Designing a minibinder against a Treponema Trp family transcriptional regulator

The starting design is a 91-residue minibinder that rests its second and third helices against a Trp family transcriptional regulator from Treponema, possibly just one domain of that protein.

Target: MENQIETERKTSFKEIIKILSEVDDVNFVENFFNCLLTPAEINDMATRWITVKEIEKGTPQREIAKKFHISLCKITRGSKVLKDPNSAFRKIFDDFEDYSEFKKRT

Starting binder: GLKEKMRELRRRIEELAKETKSPLFKKLFKELLEVVDFYYDDPDITPERLREEYLETLKMFIDEHYEEIDEEMRYYIENEMIKLFDEIMGQ

Computed backbone of the complex, before any changes:
Amino acid sequence: MENQIETERKTSFKEIIKILSEVDDVNFVENFFNCLLTPAEINDMATRWITVKEIEKGTPQREIAKKFHISLCKITRGSKVLKDPNSAFRKIFDDFEDYSEFKKRT
Amino acid sequence: GLKEKMRELRRRIEELAKETKSPLFKKLFKELLEVVDFYYDDPDITPERLREEYLETLKMFIDEHYEEIDEEMRYYIENEMIKLFDEIMGQ
């Protein structure tokens, strides 16, 4: 029973991924997240992305924590993901033209 | 003062990291040491703010490893690790 429920959760997550990967409509994607998540969950998601962008720009961790009132563990998690050469975030900042400006300035 | 208590907290967590045979708990203790070291050099740190960061680290660790953490481990993390913090910081 627990294995069946866990399988259903994994399958459902993959369905969400498939739906979003096949949509070419920004308004639909935004609406989907608003249907699924609370405003607080959306805010947390956005804050985590802000953190990742700040880390890529080279902003010191203490400055990120203070400026955005973000826990060290969230900053560290973002940093670990960016150090993974295969992560989607690494690919976005390395390969996407609109995001190359976030690279460390020094 | 707070810095003396933070040094004691650091020492106690470091002992736990050396004593445990659990790779999972060793990882937890390493992450907690990073938190303590980060805020040790912060002139504005308060016991209340340090507690918030410590608790958030425990919570995030549980969320990150939810498939590996059984009920006994979860109880220990949510109770004994918080008790350890409060005992040291309440002195």

The binder's F38 lies against target Q61, R62 and L72. Along its third helix, E53 and E56 meet target S71, M60 covers target C73, K74 and R77, and E64 forms a salt bridge with that arginine. All structures and outcomes here are computed predictions, plausible but untested by experiment. Each design is built on, and compared with, the best so far, called the incumbent. Substitutions are always in the binder.

Design 1. The binder's P47, in helix 3, has no lasting contact with the target. How would you rate P to E at position 47 for binding? Result: Neutral, most likely. The glutamate finds no partner either, and the starting design remains the incumbent.

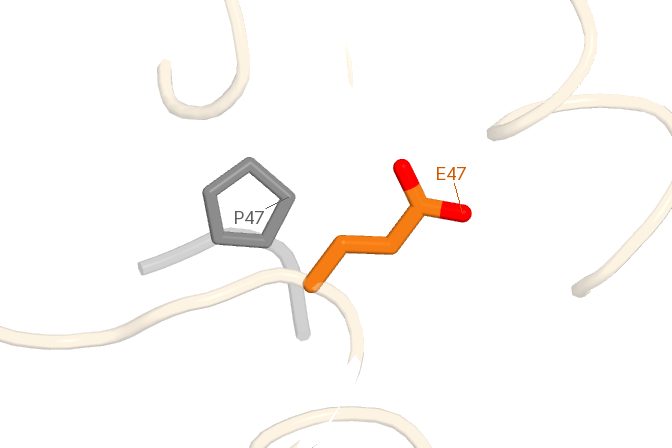
P to E at position 47, with no target residue near enough to draw; close-ups show old side chains in gray, new ones in orange and target residues in blue. Here and below, any dashes link polar atoms that lie close in one sampled model; the text counts only contacts that most of the models share.

Design 2. The binder's T57 grazes target C73. In which direction does T to Y at position 57 push binding? Result: Downward, by prediction, so the incumbent stays. The complex cannot be modelled with confidence, perhaps because the ring is too bulky for this spot.

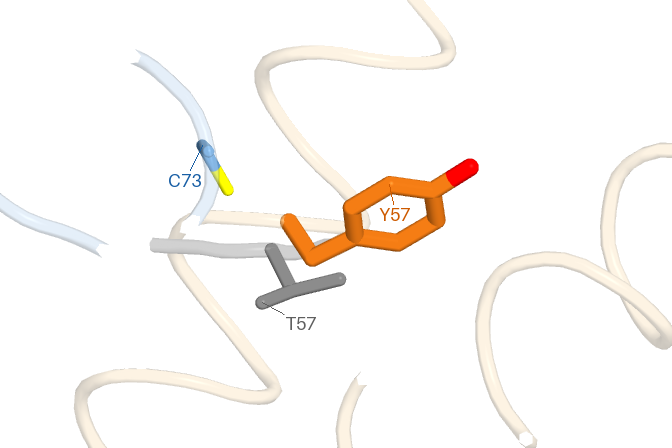
T to Y at position 57, with target C73.

Design 3. The binder's F38 contacts target Q61, R62 and L72, with a backbone hydrogen bond to R62. If you tried F to L at position 38, what would you anticipate? Result: A predicted decline, and the substitution is dropped. No reliable placement emerges. Leucine is hydrophobic too, but probably cannot fill the space as a broad ring does.

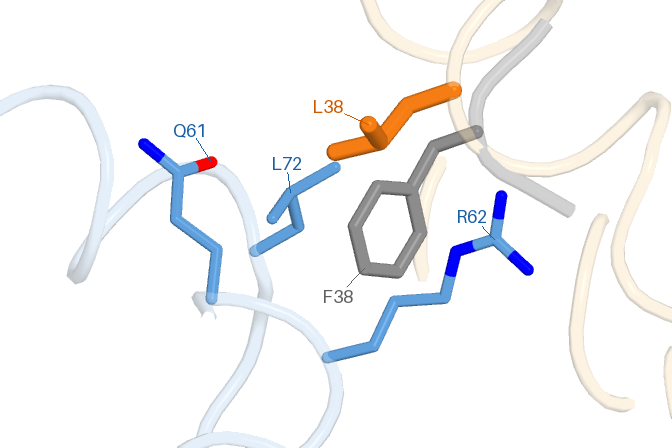
F to L at position 38, with target Q61, R62 and L72.

Design 4. The binder's E31, in helix 2, makes no regular target contact. Should you expect E to Q at position 31 to boost binding? Result: No, expect essentially no change. Glutamine is equally unengaged, and the incumbent stands.

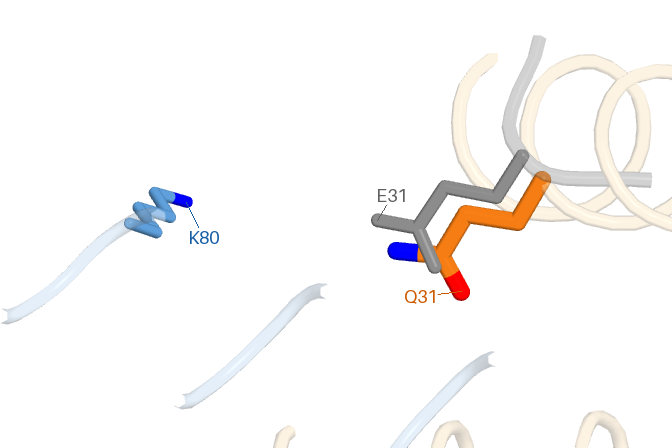
E to Q at position 31, with target K80.

Design 5. The binder's E67 sits near target E6, another negative charge. How would you rate E to D at position 67? Result: Probably neutral, so it is not kept. The shorter acid withdraws from E6 but gains no partner, which suggests that the repulsion costs little.

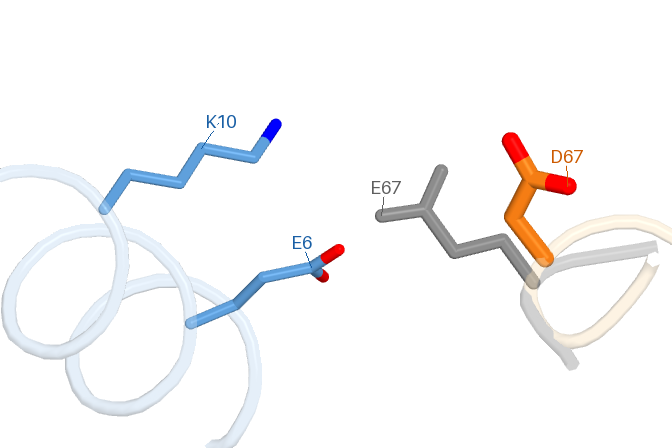
E to D at position 67, with target E6 and K10.

Design 6. The binder's V35 brushes target L72, while its M60 lies against target C73, K74 and R77. Which way do V to Y at position 35 and M to E at position 60 together push binding? Result: Upward, in the prediction, and this becomes the incumbent. Y35 still only brushes L72. E60 keeps contact with C73 and forms a salt bridge with target R48, while binder E53 gains a hydrogen bond to target S71. An acid plausibly suits these basic surroundings, but neither substitution can be credited alone.

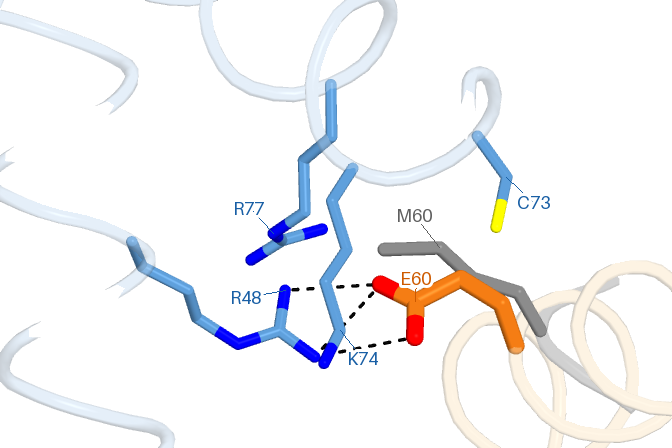
M to E at position 60, with target R48, C73, K74 and R77.

Design 7. The binder's I62, in helix 3, does not engage the target. What would you anticipate from I to L at position 62? Result: Essentially no predicted change. One hydrophobic side chain replaces another without reaching the target, and the incumbent stays.

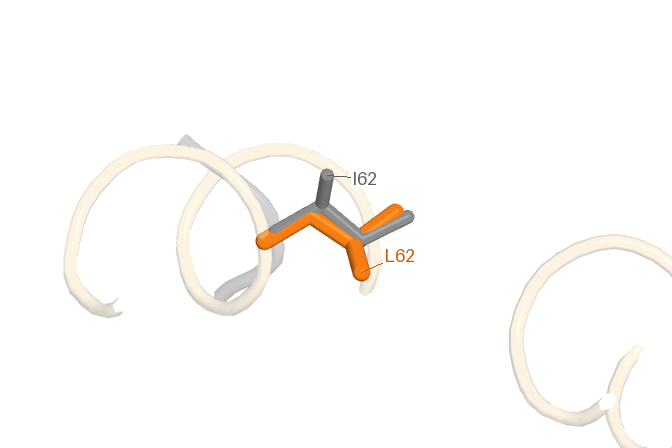
I to L at position 62, with no target residue near enough to draw.

Design 8. The binder's Y39 lightly touches target S71 and L72, and its E64 pairs with target R77. Should you expect Y to A at position 39, with E to P at position 64, to boost binding? Result: No, expect a decline; both are discarded. The binder's placement becomes uncertain. Proline removes the charge and may distort helix 3, though losing the tyrosine ring could also matter.

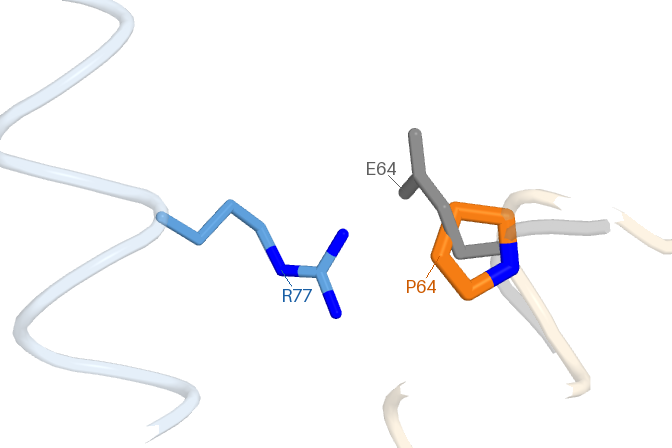
E to P at position 64, with target R77.

Design 9. The binder's E56 rests against target S71 and forms a salt bridge with target K74. How would you rate E to R at position 56? Result: Very harmful, most likely, so the incumbent holds. No dependable complex is predicted. The reversed charge presumably turns attraction to K74 into repulsion.

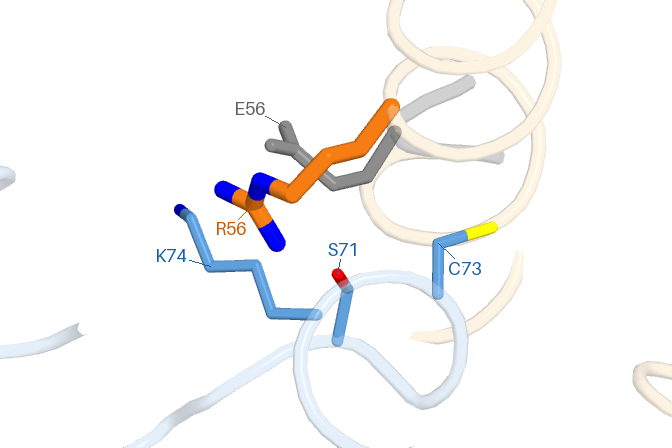
E to R at position 56, with target S71, C73 and K74.

Design 10. The binder's Y39 has only glancing contact with target S71 and L72. In which direction does Y to W at position 39 push binding? Result: Upward, as modelled, giving a new incumbent. The larger ring settles against target A65 and K66, probably burying more nonpolar surface. Binder D42 now touches K66 too, and binder R49 contacts target H69 and hydrogen-bonds to the A65 backbone. These gains apparently outweigh losing binder D41's salt bridge to target R62 and binder E53's hydrogen bond to S71.

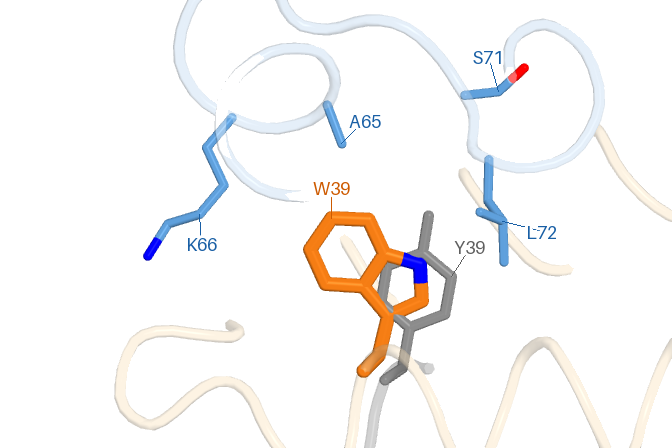
Y to W at position 39, with target A65, K66, S71 and L72.

Design 11. The binder's F38 now touches target A65 as well as Q61, R62 and L72, and its E64 pairs with target R77. What would you anticipate from F to N at position 38 with E to D at position 64? Result: A steep predicted decline, and neither is kept. The binding arrangement is left unresolved. Losing the ring is a likely contributor, given design 3, but the shorter acid may also struggle to reach R77.

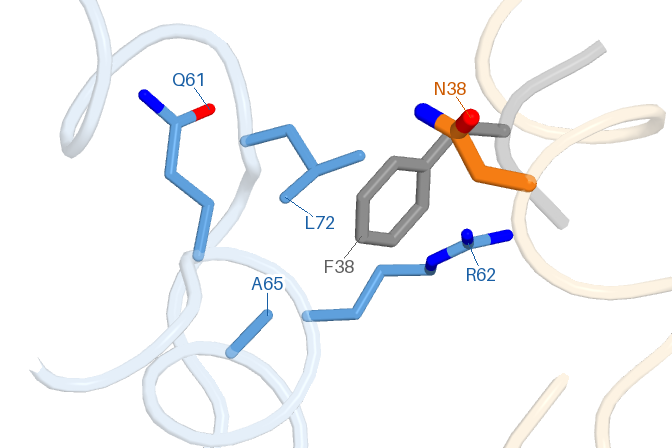
F to N at position 38, with target Q61, R62, A65 and L72.

Design 12. The binder's E56 still contacts target S71 and pairs with target K74. Should you expect E to D at position 56 to boost binding? Result: Yes, a boost is likely, and it is carried forward. D56 gives up the salt bridge but stays against S71 and hydrogen-bonds to it. The shorter side chain seems to position its carboxylate better for the serine while keeping a negative charge near basic residues.

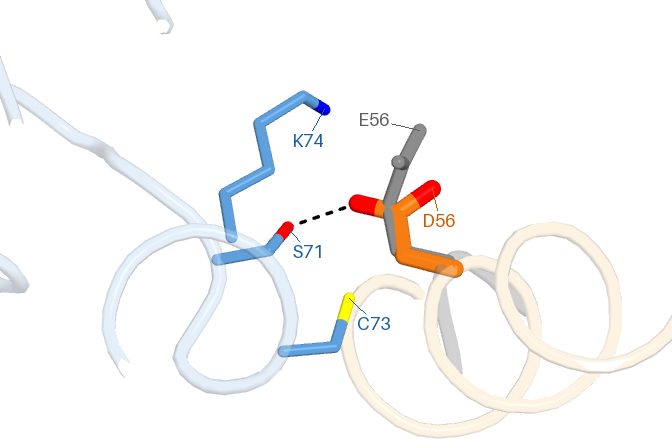
E to D at position 56, with target S71, C73 and K74.

Design 13. The binder's R49 hydrogen-bonds to the backbone of target A65 and I70 and leans on H69, while its E64 pairs with target R77. How would you rate R to E at position 49 with E to S at position 64? Result: Probably very harmful, so the incumbent remains. No trustworthy placement is found. Glutamate cannot donate arginine's hydrogen bonds and serine cannot form a salt bridge, so either could be responsible.

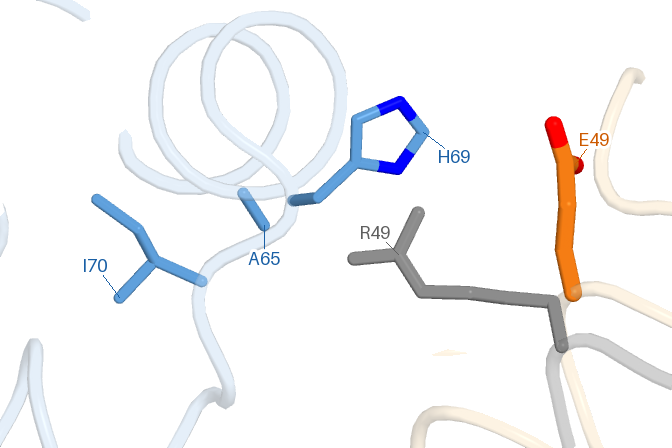
R to E at position 49, with target A65, H69 and I70.

Design 14. The binder's loop residue D42 forms a salt bridge with target K66, and its R49 holds target A65, H69 and I70. Which way do D to G at position 42 and R to K at position 49 push binding? Result: Sharply downward, by prediction; both are dropped. G42 merely skims target R62, and K49 skims H69. Binder E52 loses its hold on H69 and binder E53 its hydrogen bond to the target L72 backbone, although binder Y66 gains one to target R9. Positive charge alone may not replace arginine's branched hydrogen-bonding group, but the missing acid clouds that inference.

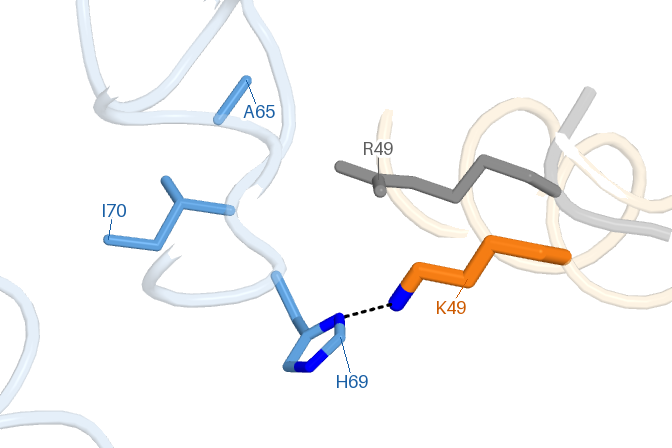
R to K at position 49, with target A65, H69 and I70.

Design 15. The binder's T57 still makes slight contact with target C73. If you tried T to A at position 57, what would you anticipate? Result: A predicted improvement, which becomes the incumbent. Alanine also only grazes C73, but binder Y35 now nestles against target L72 and C73, and binder D42 pairs with target R62, while binder F38 leaves target A65. Together with design 2, this suggests that a small side chain lets its neighbours approach more closely.

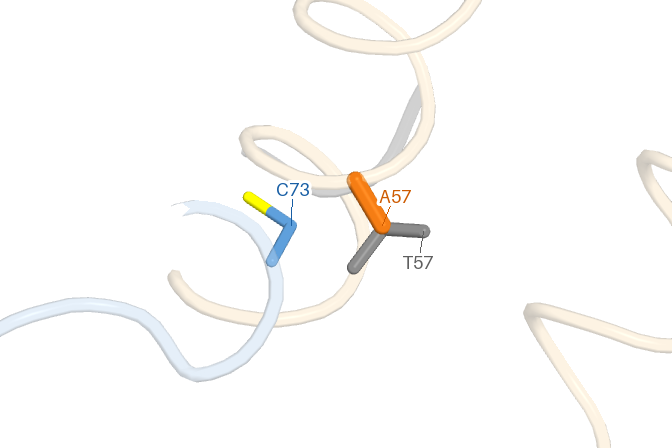
T to A at position 57, with target C73.

Design 16. The binder's F38 lies against target Q61, R62 and L72. Should you expect F to D at position 38 to boost binding? Result: No, expect a large decline; the incumbent stays. D38 retains the L72 contact and the backbone hydrogen bond to R62, but not the packing against Q61 and R62. Binder W39 slips off target A65 and K66, and the loop's aspartates shift their contacts. Even beside an arginine, ring packing appears more valuable than negative charge.

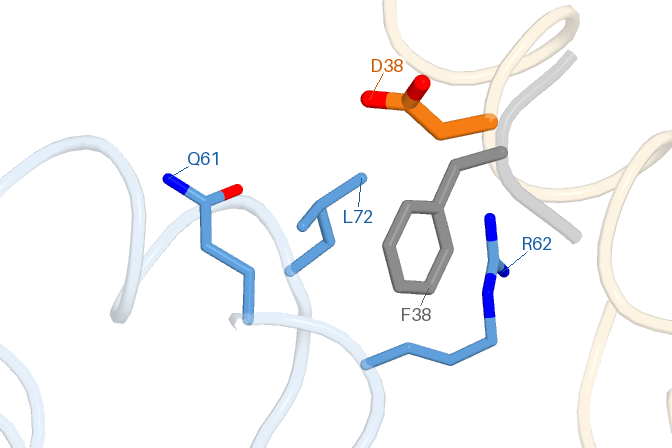
F to D at position 38, with target Q61, R62 and L72.

Design 17. The binder's Y35 rests on target L72 and C73, and its R49 grips target A65, H69 and I70. How would you rate Y to A at position 35 with R to P at position 49? Result: Very harmful, most likely, and both are discarded. A35 scarcely reaches L72, and P49 has no lasting contact. Binder W39, D42 and E52 lose interactions too, though binder F38 regains target A65 and binder D56 pairs with target K74. Lost packing, lost hydrogen bonds and helix strain from proline could all contribute.

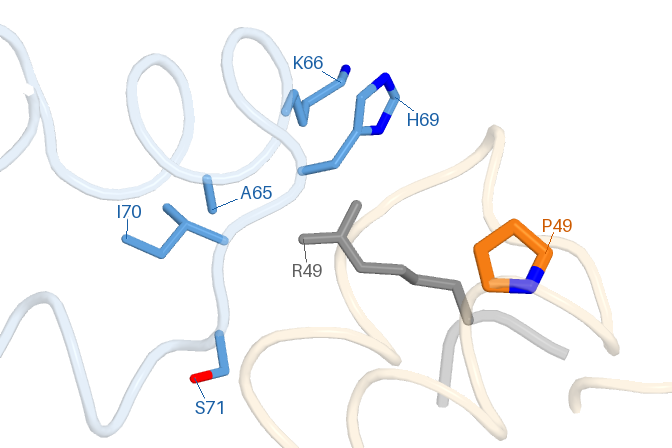
R to P at position 49, with target A65, K66, H69, I70 and S71.

Design 18. The binder's R49 hydrogen-bonds to the target backbone at A65 and I70, and its D56 to target S71. In which direction do R to M at position 49 and D to Q at position 56 push binding? Result: Far downward, as computed, so the incumbent stands. The model cannot settle on a complex. Methionine lacks hydrogen-bond donors in its side chain, and glutamine is longer than aspartate and uncharged; their effects cannot be separated.

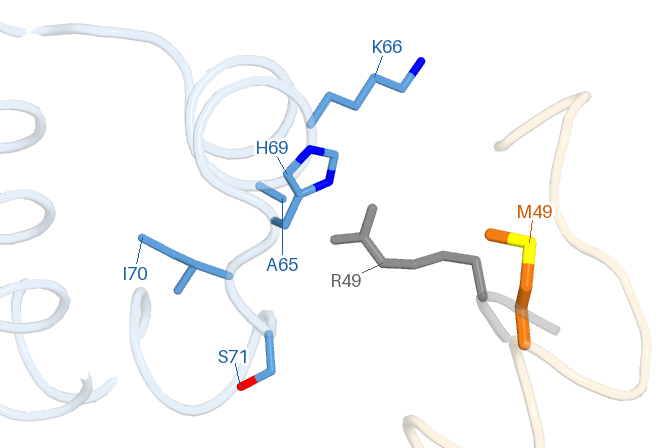
R to M at position 49, with target A65, K66, H69, I70 and S71.

Design 19. The binder's loop residue D44 forms a salt bridge with target K66. What would you anticipate from D to W at position 44? Result: A predicted decline, and it is not kept. Tryptophan only brushes K66, and binder D42 loses its salt bridge to target R62. This position seems to need charge more than bulk.

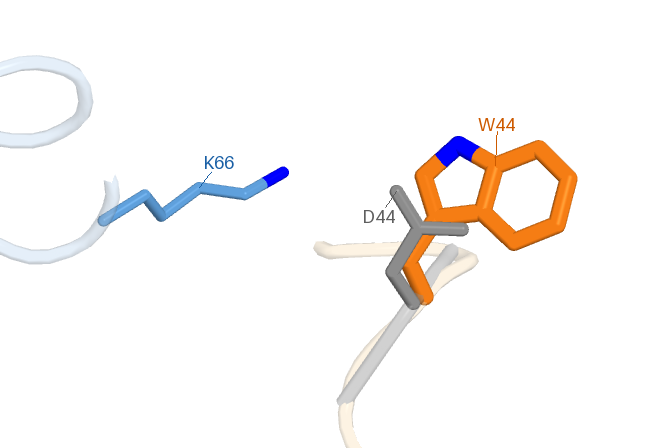
D to W at position 44, with target K66.

The best overall is design 15, which carries Y35, W39, D56, A57 and E60. It is predicted to bind far better than the starting design, with a confidently modelled interface.

Final binder: GLKEKMRELRRRIEELAKETKSPLFKKLFKELLEYVDFWYDDPDITPERLREEYLDALKEFIDEHYEEIDEEMRYYIENEMIKLFDEIMGQ

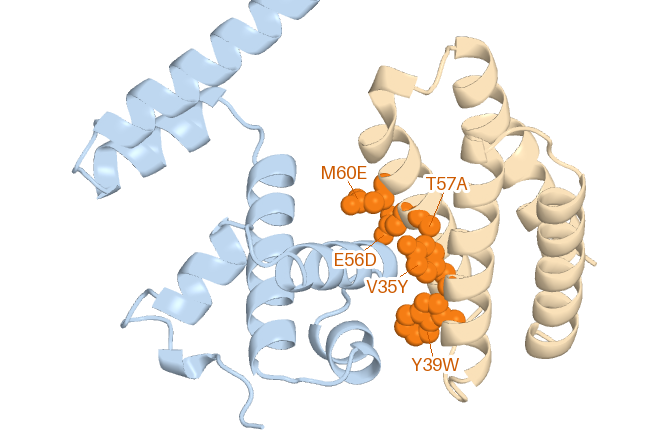
The final complex, with the target in pale blue, the binder in pale orange and side chains that differ from the start as orange spheres.

What does this target want from a binder? The predictions favor aromatic side chains on helix 2: F38 against target Q61, R62 and L72, and W39 against target A65 and K66. Binder Y35 adds contact with target L72 and C73, although its contribution is never isolated. Position 57 does best small, and position 56 as a short acid that hydrogen-bonds to target S71.

Around these, the predictions favor acids facing basic residues: binder D42 and D44 near target R62 and K66, and binder E60 and E64 near target R48 and R77. The target stretch from A65 to L72 takes hydrogen bonds from binder R49, E52 and E53. Every design that replaces R49 or E64 is predicted to bind worse, but each carries a second substitution, so the case for keeping them is suggestive.

The predictions argue against losing the ring at position 38, placing a positive charge at 56, adding bulk at 57 or trading the acid at 44 for a large hydrophobic group. The substitutions tried at peripheral positions 31, 47, 62 and 67 make little predicted difference.